Student: The target is a DUF5615 domain-containing protein from Actinomycetota: MRLILDEMHAAVIAETLRDDGHDVVAVTEMPDLRGISDENLLEYGAVAERAVVTENIGDFVAIARRWVAAETPHAGLILTNPTRFNRASLAYPGVVIVALRDLLETSPITGDSWFWWL

The starting design is a 67-residue minibinder: FIKQLEQIVEDLENGKDAEKAAQKLIKTTAGIDKFYADNPKKYKEEKDDVKKIRELQLDIIELLAKN

Structure prediction before any mutation:
């Protein structure tokens, strides 16, 4: 499973998961993707075969509903619960790193267009 | 799977414990993904059911985000 973090998530999450041997990148690390719209990020993920990790639930749910209706495939969408993964908490970003590591190591997910509530 | 997801929607609409509903979503989602990983032919054959499953997953996520 290959991941891309949206601009809301800290780049250190991607750096730490890469140190563990996982293929994870962040939008904030990629100058060509800075300022990318939410829908264009999901399109990028579909082409690059990277699941998008985001806390921007409302915008991505709205996009995903349209993509489901149009039968447009994507490479997966991981929605991080902002109550559980509060960016203002001292536990952040460690708590997100642990949760994503566990998902990457144990996930039965194969196929396309899946959604995961972290 | 659809029945299980519909029950989670109903639970959230009735104001039940959102954390418990989130745990049910995670468990049901893992079961769905495993089933279609084990049965890739059915994934293609059951496109309408998969579409309904995806719609319900998004409904639940949206309800969870409001809580």
């Amino acid at each position: 499973m290959r991941l891309i973090l949206d601009e809301m998530h800290a780049a250190v999450i991607a750096e730490t998961l890469r140190d563990d041997g996982h293929d994870v990148v962040a939008v904030t690390e990629m100058p060509d993707l800075r300022g990318i719209s939410d829908e264009n990020l999901l399109e990028y993920g579909a082409v690059a075969e990277r699941a998008v990790v985001t806390e921007n639930i409302g915008d991505f749910v709205a996009i995903a509903r349209r993509w489901v209706a149009a039968e447009t495939p994507h490479a997966g969408l991981i929605l991080t619960n902002p109550t559980r993964f509060n960016r203002a908490s001292l536990a952040y970003p460690g708590v997100v790193i642990v949760a994503l590591r566990d998902l990457l190591e144990t996930s039965p997910i194969t196929g396309d267009s899946w959604f995961w509530w972290l | 799977f659809i029945k299980q997801l519909e029950q989670i929607v109903e639970d959230l609409e009735n104001g039940k414990d959102a954390e418990k509903a989130a745990q049910k979503l995670i468990k049901t989602t893992a079961g769905i993904d495993k089933f279609y990983a084990d049965n890739p032919k059915k994934y293609k054959e059951e496109k309408d059911d998969v579409k309904k499953i995806r719609e319900l997953q998004l409904d639940i996520i949206e309800l969870l985000a409001k809580n």

Where do they meet?

Tutor: The binder's second helix lies along the target's Pro108 to Thr110 loop and strand residues Trp116 and Trp117. Its third helix covers a largely nonpolar target surface that includes Ile57, Val61, Ala64, Val68, Leu79, Phe115 and Trp117, with charged Arg65, Glu71 and Asp112 alongside. All structures and outcomes here are computed, not measured.

Student: Does Ala37Asn/Tyr43Lys improve the binder's affinity for the target?

Tutor: Yes, predicted affinity improves, making this the best design so far. Binder Ala37 rested against target Thr110, whereas Asn37 hydrogen-bonds to it. Binder Tyr43 hydrogen-bonded to target Asp112, and Lys43 forms a salt bridge there. The binder's Asp33 also gains hydrogen bonds to the target backbone at Thr110 and Gly111. Polar partners plausibly suit this loop, but this mutant cannot separate the two mutations.

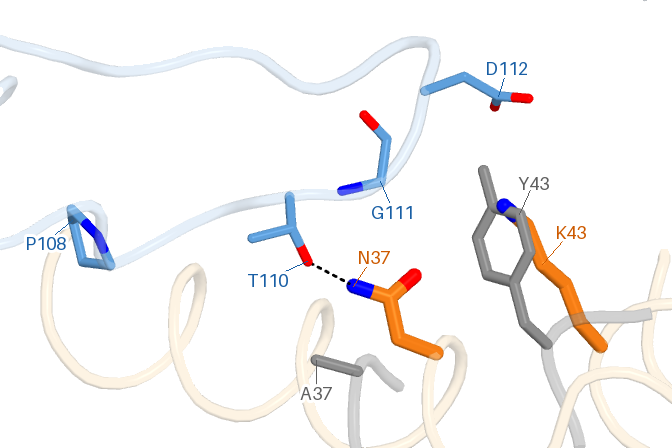
Ala37Asn/Tyr43Lys near target Thr110 and Asp112, with old side chains in gray, new ones in orange and target residues in blue. The close-ups each come from a single predicted structure, whose polar contacts are dashed; the text counts only contacts that most of the models share.

Student: Weaker or stronger: that binder with Asn37Gly?

Tutor: Neither, by prediction, so Asn37 stays. Glycine has no side chain to hydrogen-bond with target Thr110 and hardly reaches it. That bond therefore seems dispensable, hinting that Lys43 mattered more in the previous pair.

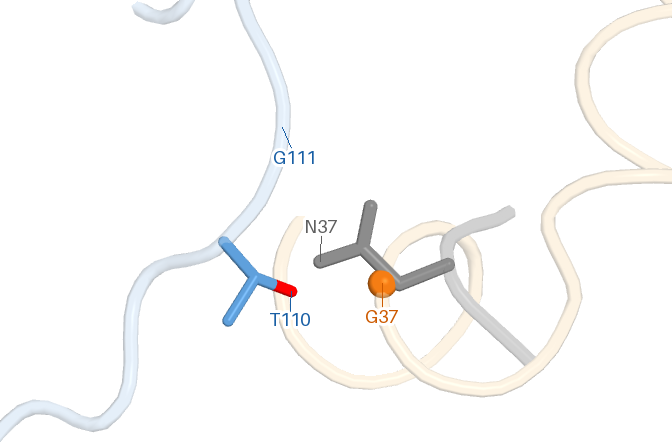
Asn37Gly beside target Thr110 and Gly111.

Student: Does Lys43Tyr/Ile60Val improve recognition of the target?

Tutor: No, predicted recognition worsens, and neither mutation is kept. The restored tyrosine trades the salt bridge with target Asp112 for a hydrogen bond, and binder Asp33 loses its bonds to the loop backbone. Binder position 60 has no lasting target contact either way. Losing the charge pair is the likelier cause, though valine could also affect the binder's own helix.

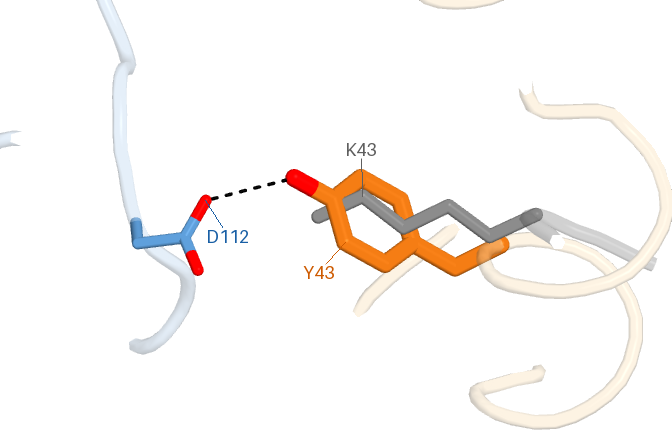
Lys43Tyr beside target Asp112.

Student: In which direction does Leu64Phe move binding?

Tutor: Downward: modelled binding deteriorates, so Leu64 remains. Both side chains sit against target Trp117, but with phenylalanine the binder's Asp33 loses its contacts with target Ile109, Thr110 and Gly111. Perhaps the bulkier ring shifts how the binder sits, at a cost elsewhere.

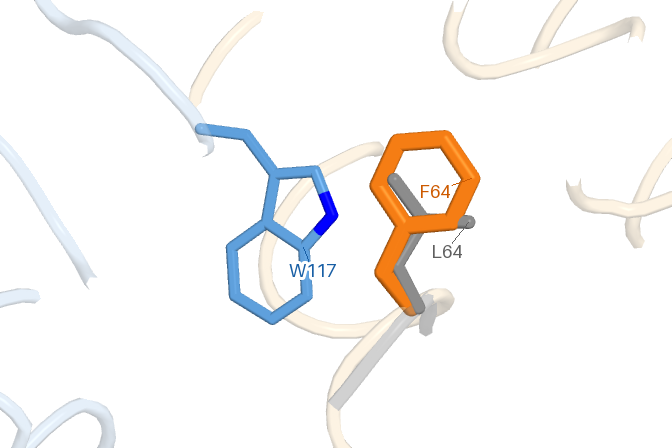
Leu64Phe against target Trp117.

Student: Would Asp33Leu disrupt binding?

Tutor: No, predicted binding looks undisturbed, and Asp33 stays for now. Aspartate touched target Ile109 and hydrogen-bonded to the loop backbone. Leucine instead lies against target Gly111, Trp114 and Trp116, while binder residues 26 and 30 lose touch with Trp116. The new nonpolar contacts may roughly repay what is lost.

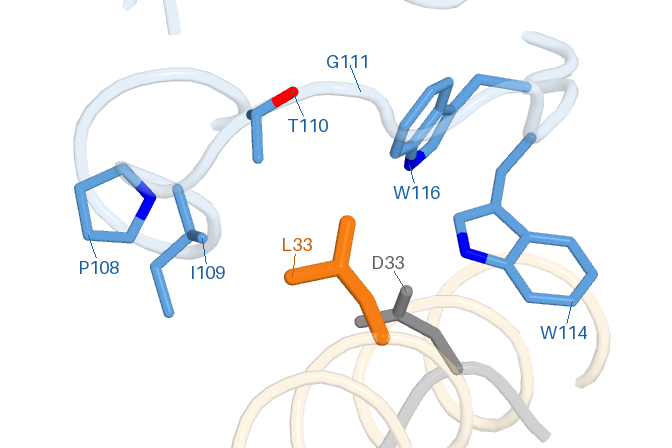
Asp33Leu among target Ile109, Thr110, Gly111, Trp114 and Trp116.

Student: Does Ala30Ile raise affinity?

Tutor: Yes, computed affinity rises, and this becomes the best design so far. Alanine, in the binder's second helix, touched only target Trp116. Isoleucine keeps that contact and also reaches target Pro108. The larger hydrophobic side chain probably fills space between the two rings and buries more nonpolar surface.

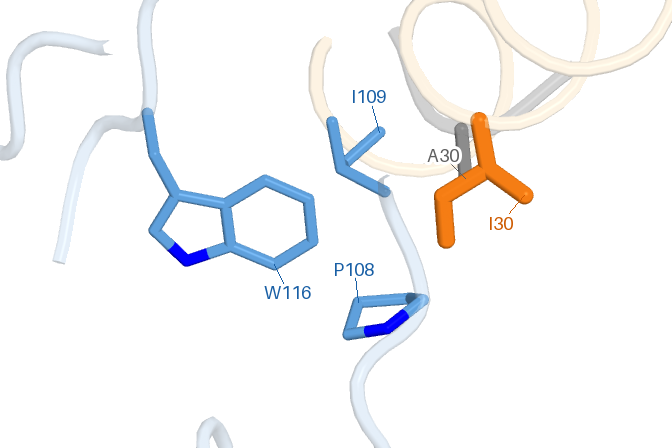
Ala30Ile near target Pro108, Ile109 and Trp116.

Student: Is the binder weaker or stronger with Lys51Asn?

Tutor: Neither, in the predictions, so Lys51 is retained. On the target, lysine touched Val68, hydrogen-bonded to the Ala69 backbone and formed a salt bridge with Glu71. Asparagine keeps the Val68 contact and hydrogen-bonds to Glu71, while binder Glu55 gains a salt bridge with target Arg65. These polar contacts appear exchangeable.

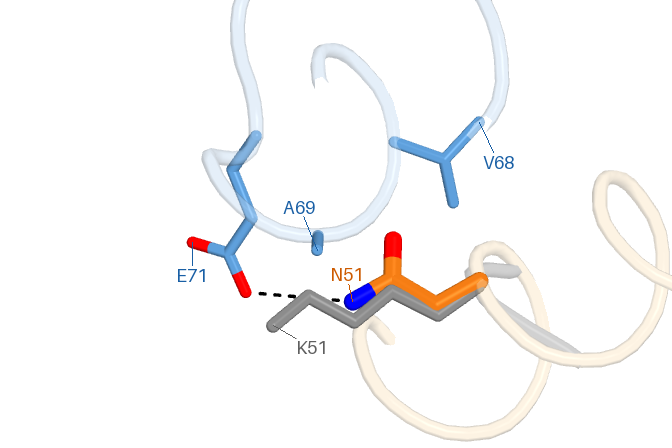
Lys51Asn beside target Val68, Ala69 and Glu71.

Student: Does Arg54Tyr/Leu58Asn give better recognition?

Tutor: No, predicted recognition is far worse, and the pair is dropped. Binder Arg54 lay against target Val68 and Phe115 and hydrogen-bonded to the backbone of Asp112 and Ser113. Binder Leu58 nestled among target Val61, Ala64, Arg65 and Phe115. The mutant has no reliable placement, so its contacts cannot be described. Losing arginine's hydrogen bonds or putting an amide in a hydrophobic patch could each be responsible.

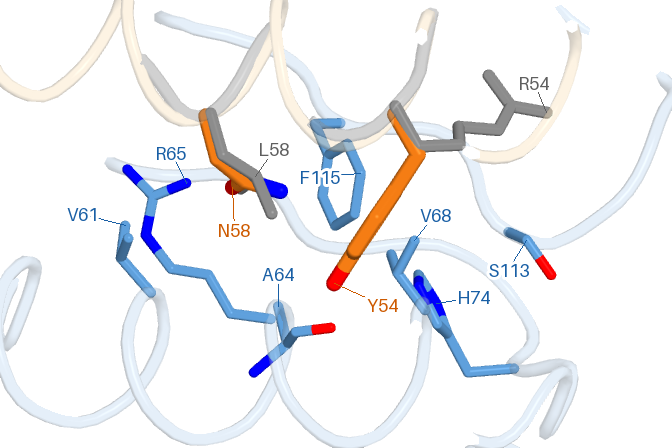
Arg54Tyr/Leu58Asn laid onto the earlier design's pose, near target Val61, Ala64, Arg65, Val68, Ser113 and Phe115.

Student: Which way does binding go with Ile26Arg/Asp33Gln?

Tutor: Upward: predicted binding improves, and this is now the best design so far. Like isoleucine, binder Arg26 rests on target Trp116, but it adds hydrogen bonds to the backbone of Trp117 and Leu118, despite the like charge of target Arg84 nearby. Binder Gln33 keeps aspartate's contact with target Ile109, adds Trp114, and bonds to the backbone at Thr110 and Asp112 instead of Thr110 and Gly111. Both long side chains combine packing with hydrogen bonding, and either may contribute.

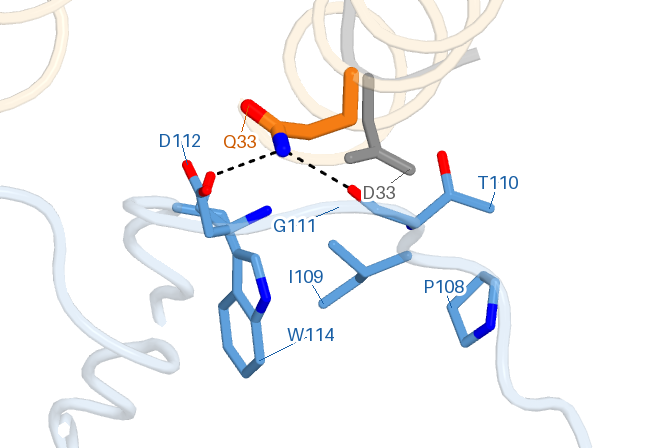
Asp33Gln beside the target loop from Pro108 to Asp112, and Trp114.

Student: Would Leu58Ile/Glu62Val disrupt binding?

Tutor: No, modelled binding is about the same, and the pair is not adopted. Binder Ile58 touches the same target residues as leucine. Binder Val62 still meets target Val61 but gives up glutamate's salt bridge with Arg65. Unless the effects cancel, position 58 accepts a similar hydrophobe and that salt bridge is optional.

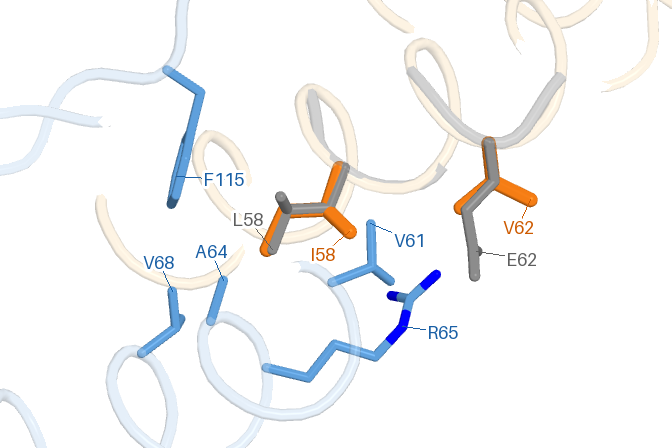
Leu58Ile/Glu62Val near target Val61, Ala64, Arg65 and Phe115.

Student: Does Leu58Asp improve affinity?

Tutor: No, predicted affinity drops sharply, so Leu58 stays. Aspartate forms a salt bridge with target Arg65 and still touches Val61, but loses Ala64 and Phe115. Taking a carboxylate out of water to sit on a nonpolar surface is costly, and the salt bridge apparently cannot compensate. This fits the tolerance of isoleucine and the setback with the asparagine-containing pair.

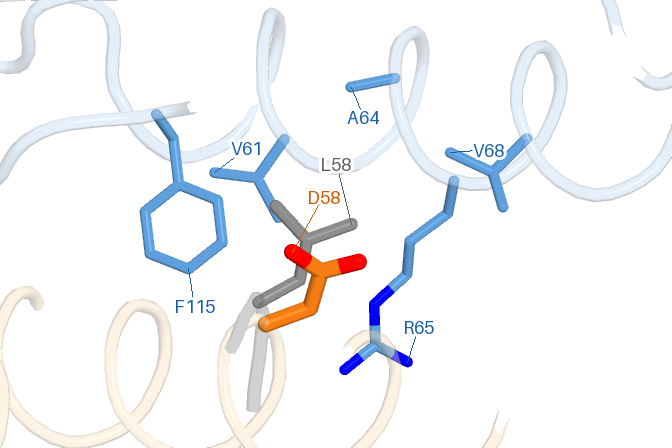
Leu58Asp near target Val61, Ala64, Arg65 and Phe115.

Student: Weaker or stronger with Arg26Thr?

Tutor: Weaker, by prediction, and Arg26 is kept. Threonine only grazes target Trp116 and Trp117, and the hydrogen bonds to the backbone of Trp117 and Leu118 disappear. Arginine's reach seems worth more than any repulsion from target Arg84.

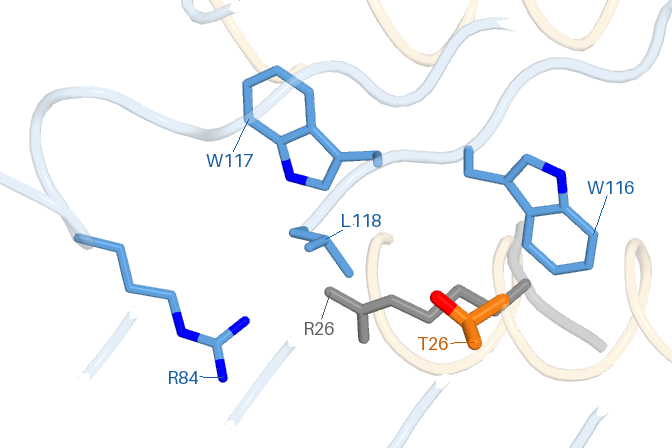
Arg26Thr near target Arg84, Trp116, Trp117 and Leu118.

Student: Does Arg26Ile/Gln57Leu improve recognition?

Tutor: No, computed recognition worsens, so both are set aside. Binder Ile26 makes only glancing contact with target Trp116, Trp117 and Leu118, and its side chain cannot hydrogen-bond. Binder Leu57 keeps glutamine's contact with target Phe115 and adds Trp114. Given the threonine result, losing arginine is the likelier cause, but Leu57's own effect is unresolved.

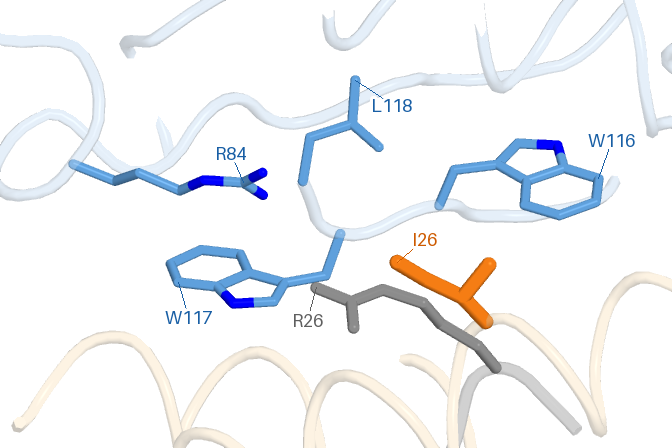
Arg26Ile near target Arg84, Trp116, Trp117 and Leu118.

Student: In which direction does Thr29Val/Lys34Arg take binding?

Tutor: Steeply downward in the predictions, and neither is carried forward. Binder Val29 sits against target Trp116 as threonine did. Binder Lys34 only brushed target Thr110, and arginine finds no consistent partner. Binder Gln33 loses its bond to the target's Asp112 backbone, but the contacts do not explain so large a drop or show which mutation causes it.

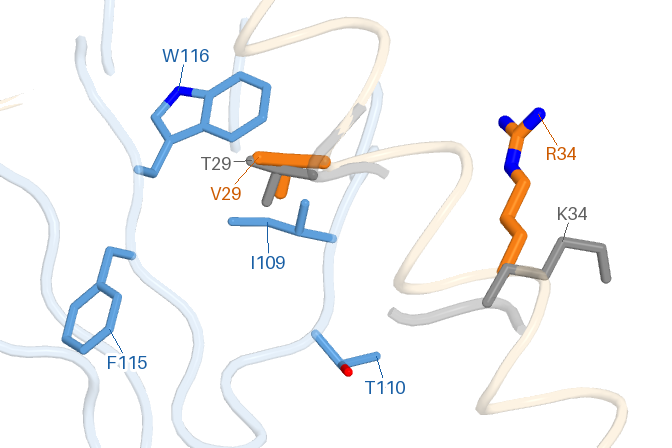
Thr29Val/Lys34Arg near target Ile109, Thr110, Phe115 and Trp116.

Student: Would Asn67Ser disrupt binding?

Tutor: No, it enhances predicted binding, giving a new best design so far. This is the binder's last residue, just beyond the third helix, and neither side chain holds a contact with the target. The contacts offer no explanation for the gain.

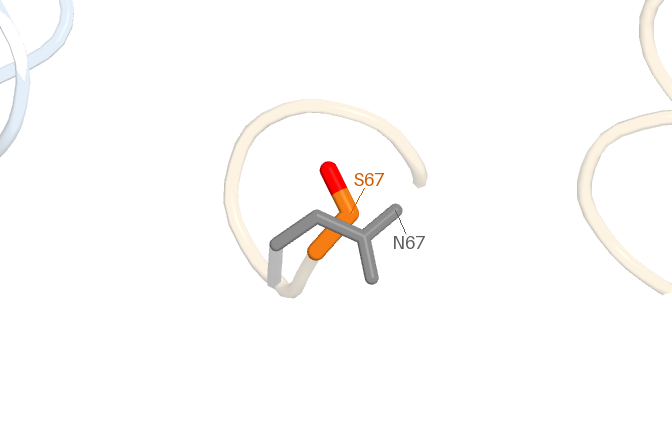
Asn67Ser, with no target residue close enough to be drawn.

Student: Does Ala65Gly increase affinity?

Tutor: No, modelled affinity falls, so Ala65 remains. Its methyl group fits against target Ile57 and Trp117, which glycine scarcely touches. Glycine also tends to destabilize helices, so both lost packing and a looser end to the third helix may contribute.

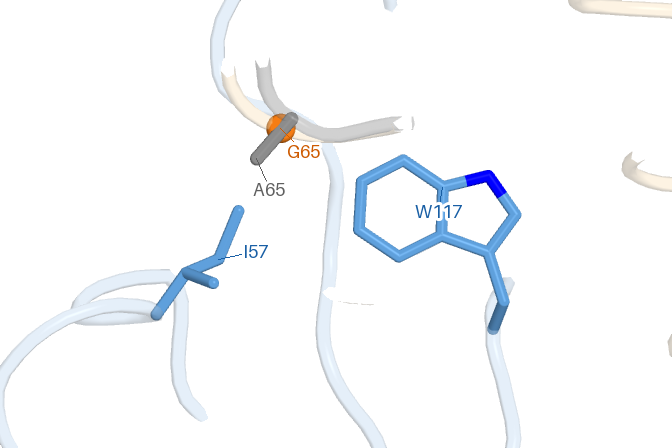
Ala65Gly beside target Ile57 and Trp117.

Student: With Ser67 in place, is the binder weaker or stronger with Arg26Thr?

Tutor: Much weaker, by prediction, so Arg26 stays again. Threonine once more gives up the backbone bonds to target Trp117 and Leu118 and only skims Trp116. Binder Gln33 also rearranges, losing target Ile109 and the Asp112 backbone. The direction matches the earlier result, though it is unclear why the drop is larger.

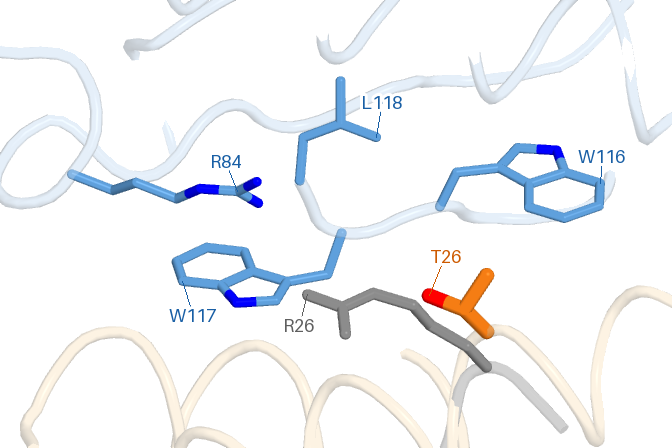
Arg26Thr in the Ser67 design, near target Arg84, Trp116, Trp117 and Leu118.

Student: Does Lys47Ser improve recognition?

Tutor: No, predicted recognition is essentially unaffected, and Lys47 is retained. Serine barely reaches target Glu71, so lysine's salt bridge is lost. It may matter little because binder Lys51 also pairs with Glu71.

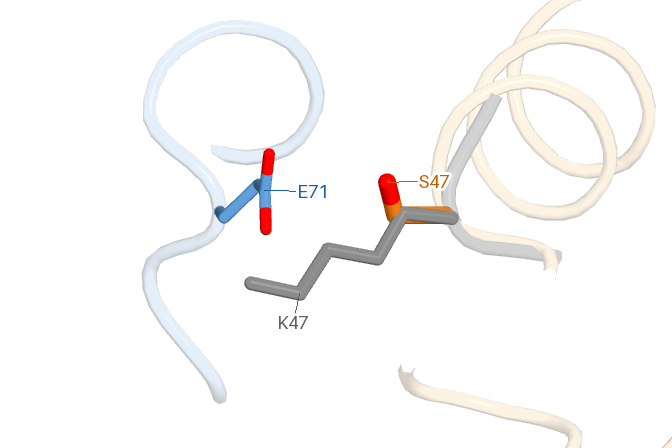
Lys47Ser beside target Glu71.

Student: Which design comes out best overall?

Tutor: The one carrying Ile26Arg/Ala30Ile/Asp33Gln/Ala37Asn/Tyr43Lys/Asn67Ser. It is predicted to bind far better than the starting design, with a confidently modelled interface. Its sequence is: FIKQLEQIVEDLENGKDAEKAAQKLRKTTIGIQKFYNDNPKKKKEEKDDVKKIRELQLDIIELLAKS

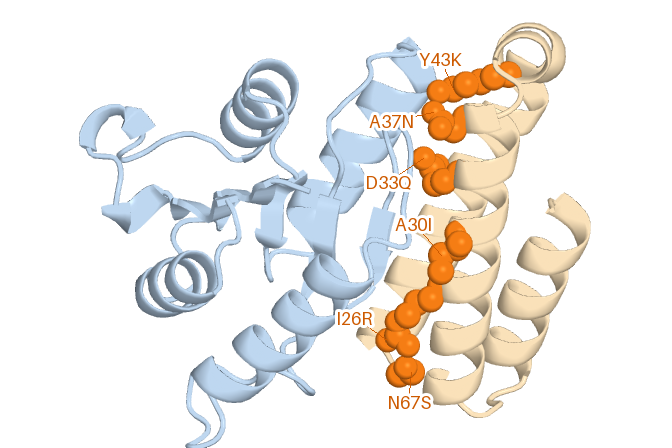
The whole final complex, with the target in pale blue, the binder in pale orange and side chains that differ from the start as orange spheres.

Student: What does this target want from a binder?

Tutor: Along the binder's third helix, the predictions favor well-fitted nonpolar side chains: leucine or probably isoleucine at 58 against target Val61, Ala64 and Phe115, leucine at 64 against Trp117, and alanine at 65 against Ile57 and Trp117. Binder Arg54 and Ile61 also sit in this interface, though neither is varied alone.

Along the second helix, they favor isoleucine at 30, spanning target Pro108 and Trp116, and arginine at 26, long enough to lie on Trp116 and bond to the backbone beyond it. Glutamine at 33 and lysine at 43 appear to suit the target loop around Asp112, although both arrive with other mutations. Binder positions 37, 47, 51 and 62 look more forgiving, and serine at 67 is favored for no visible reason.

The predictions argue against aspartate at 58, threonine and probably isoleucine at 26, phenylalanine at 64, glycine at 65, and the pairs Arg54Tyr/Leu58Asn and Thr29Val/Lys34Arg. Overall, they favor preserving snug hydrophobic packing and backbone hydrogen bonds over adding a salt bridge at their expense.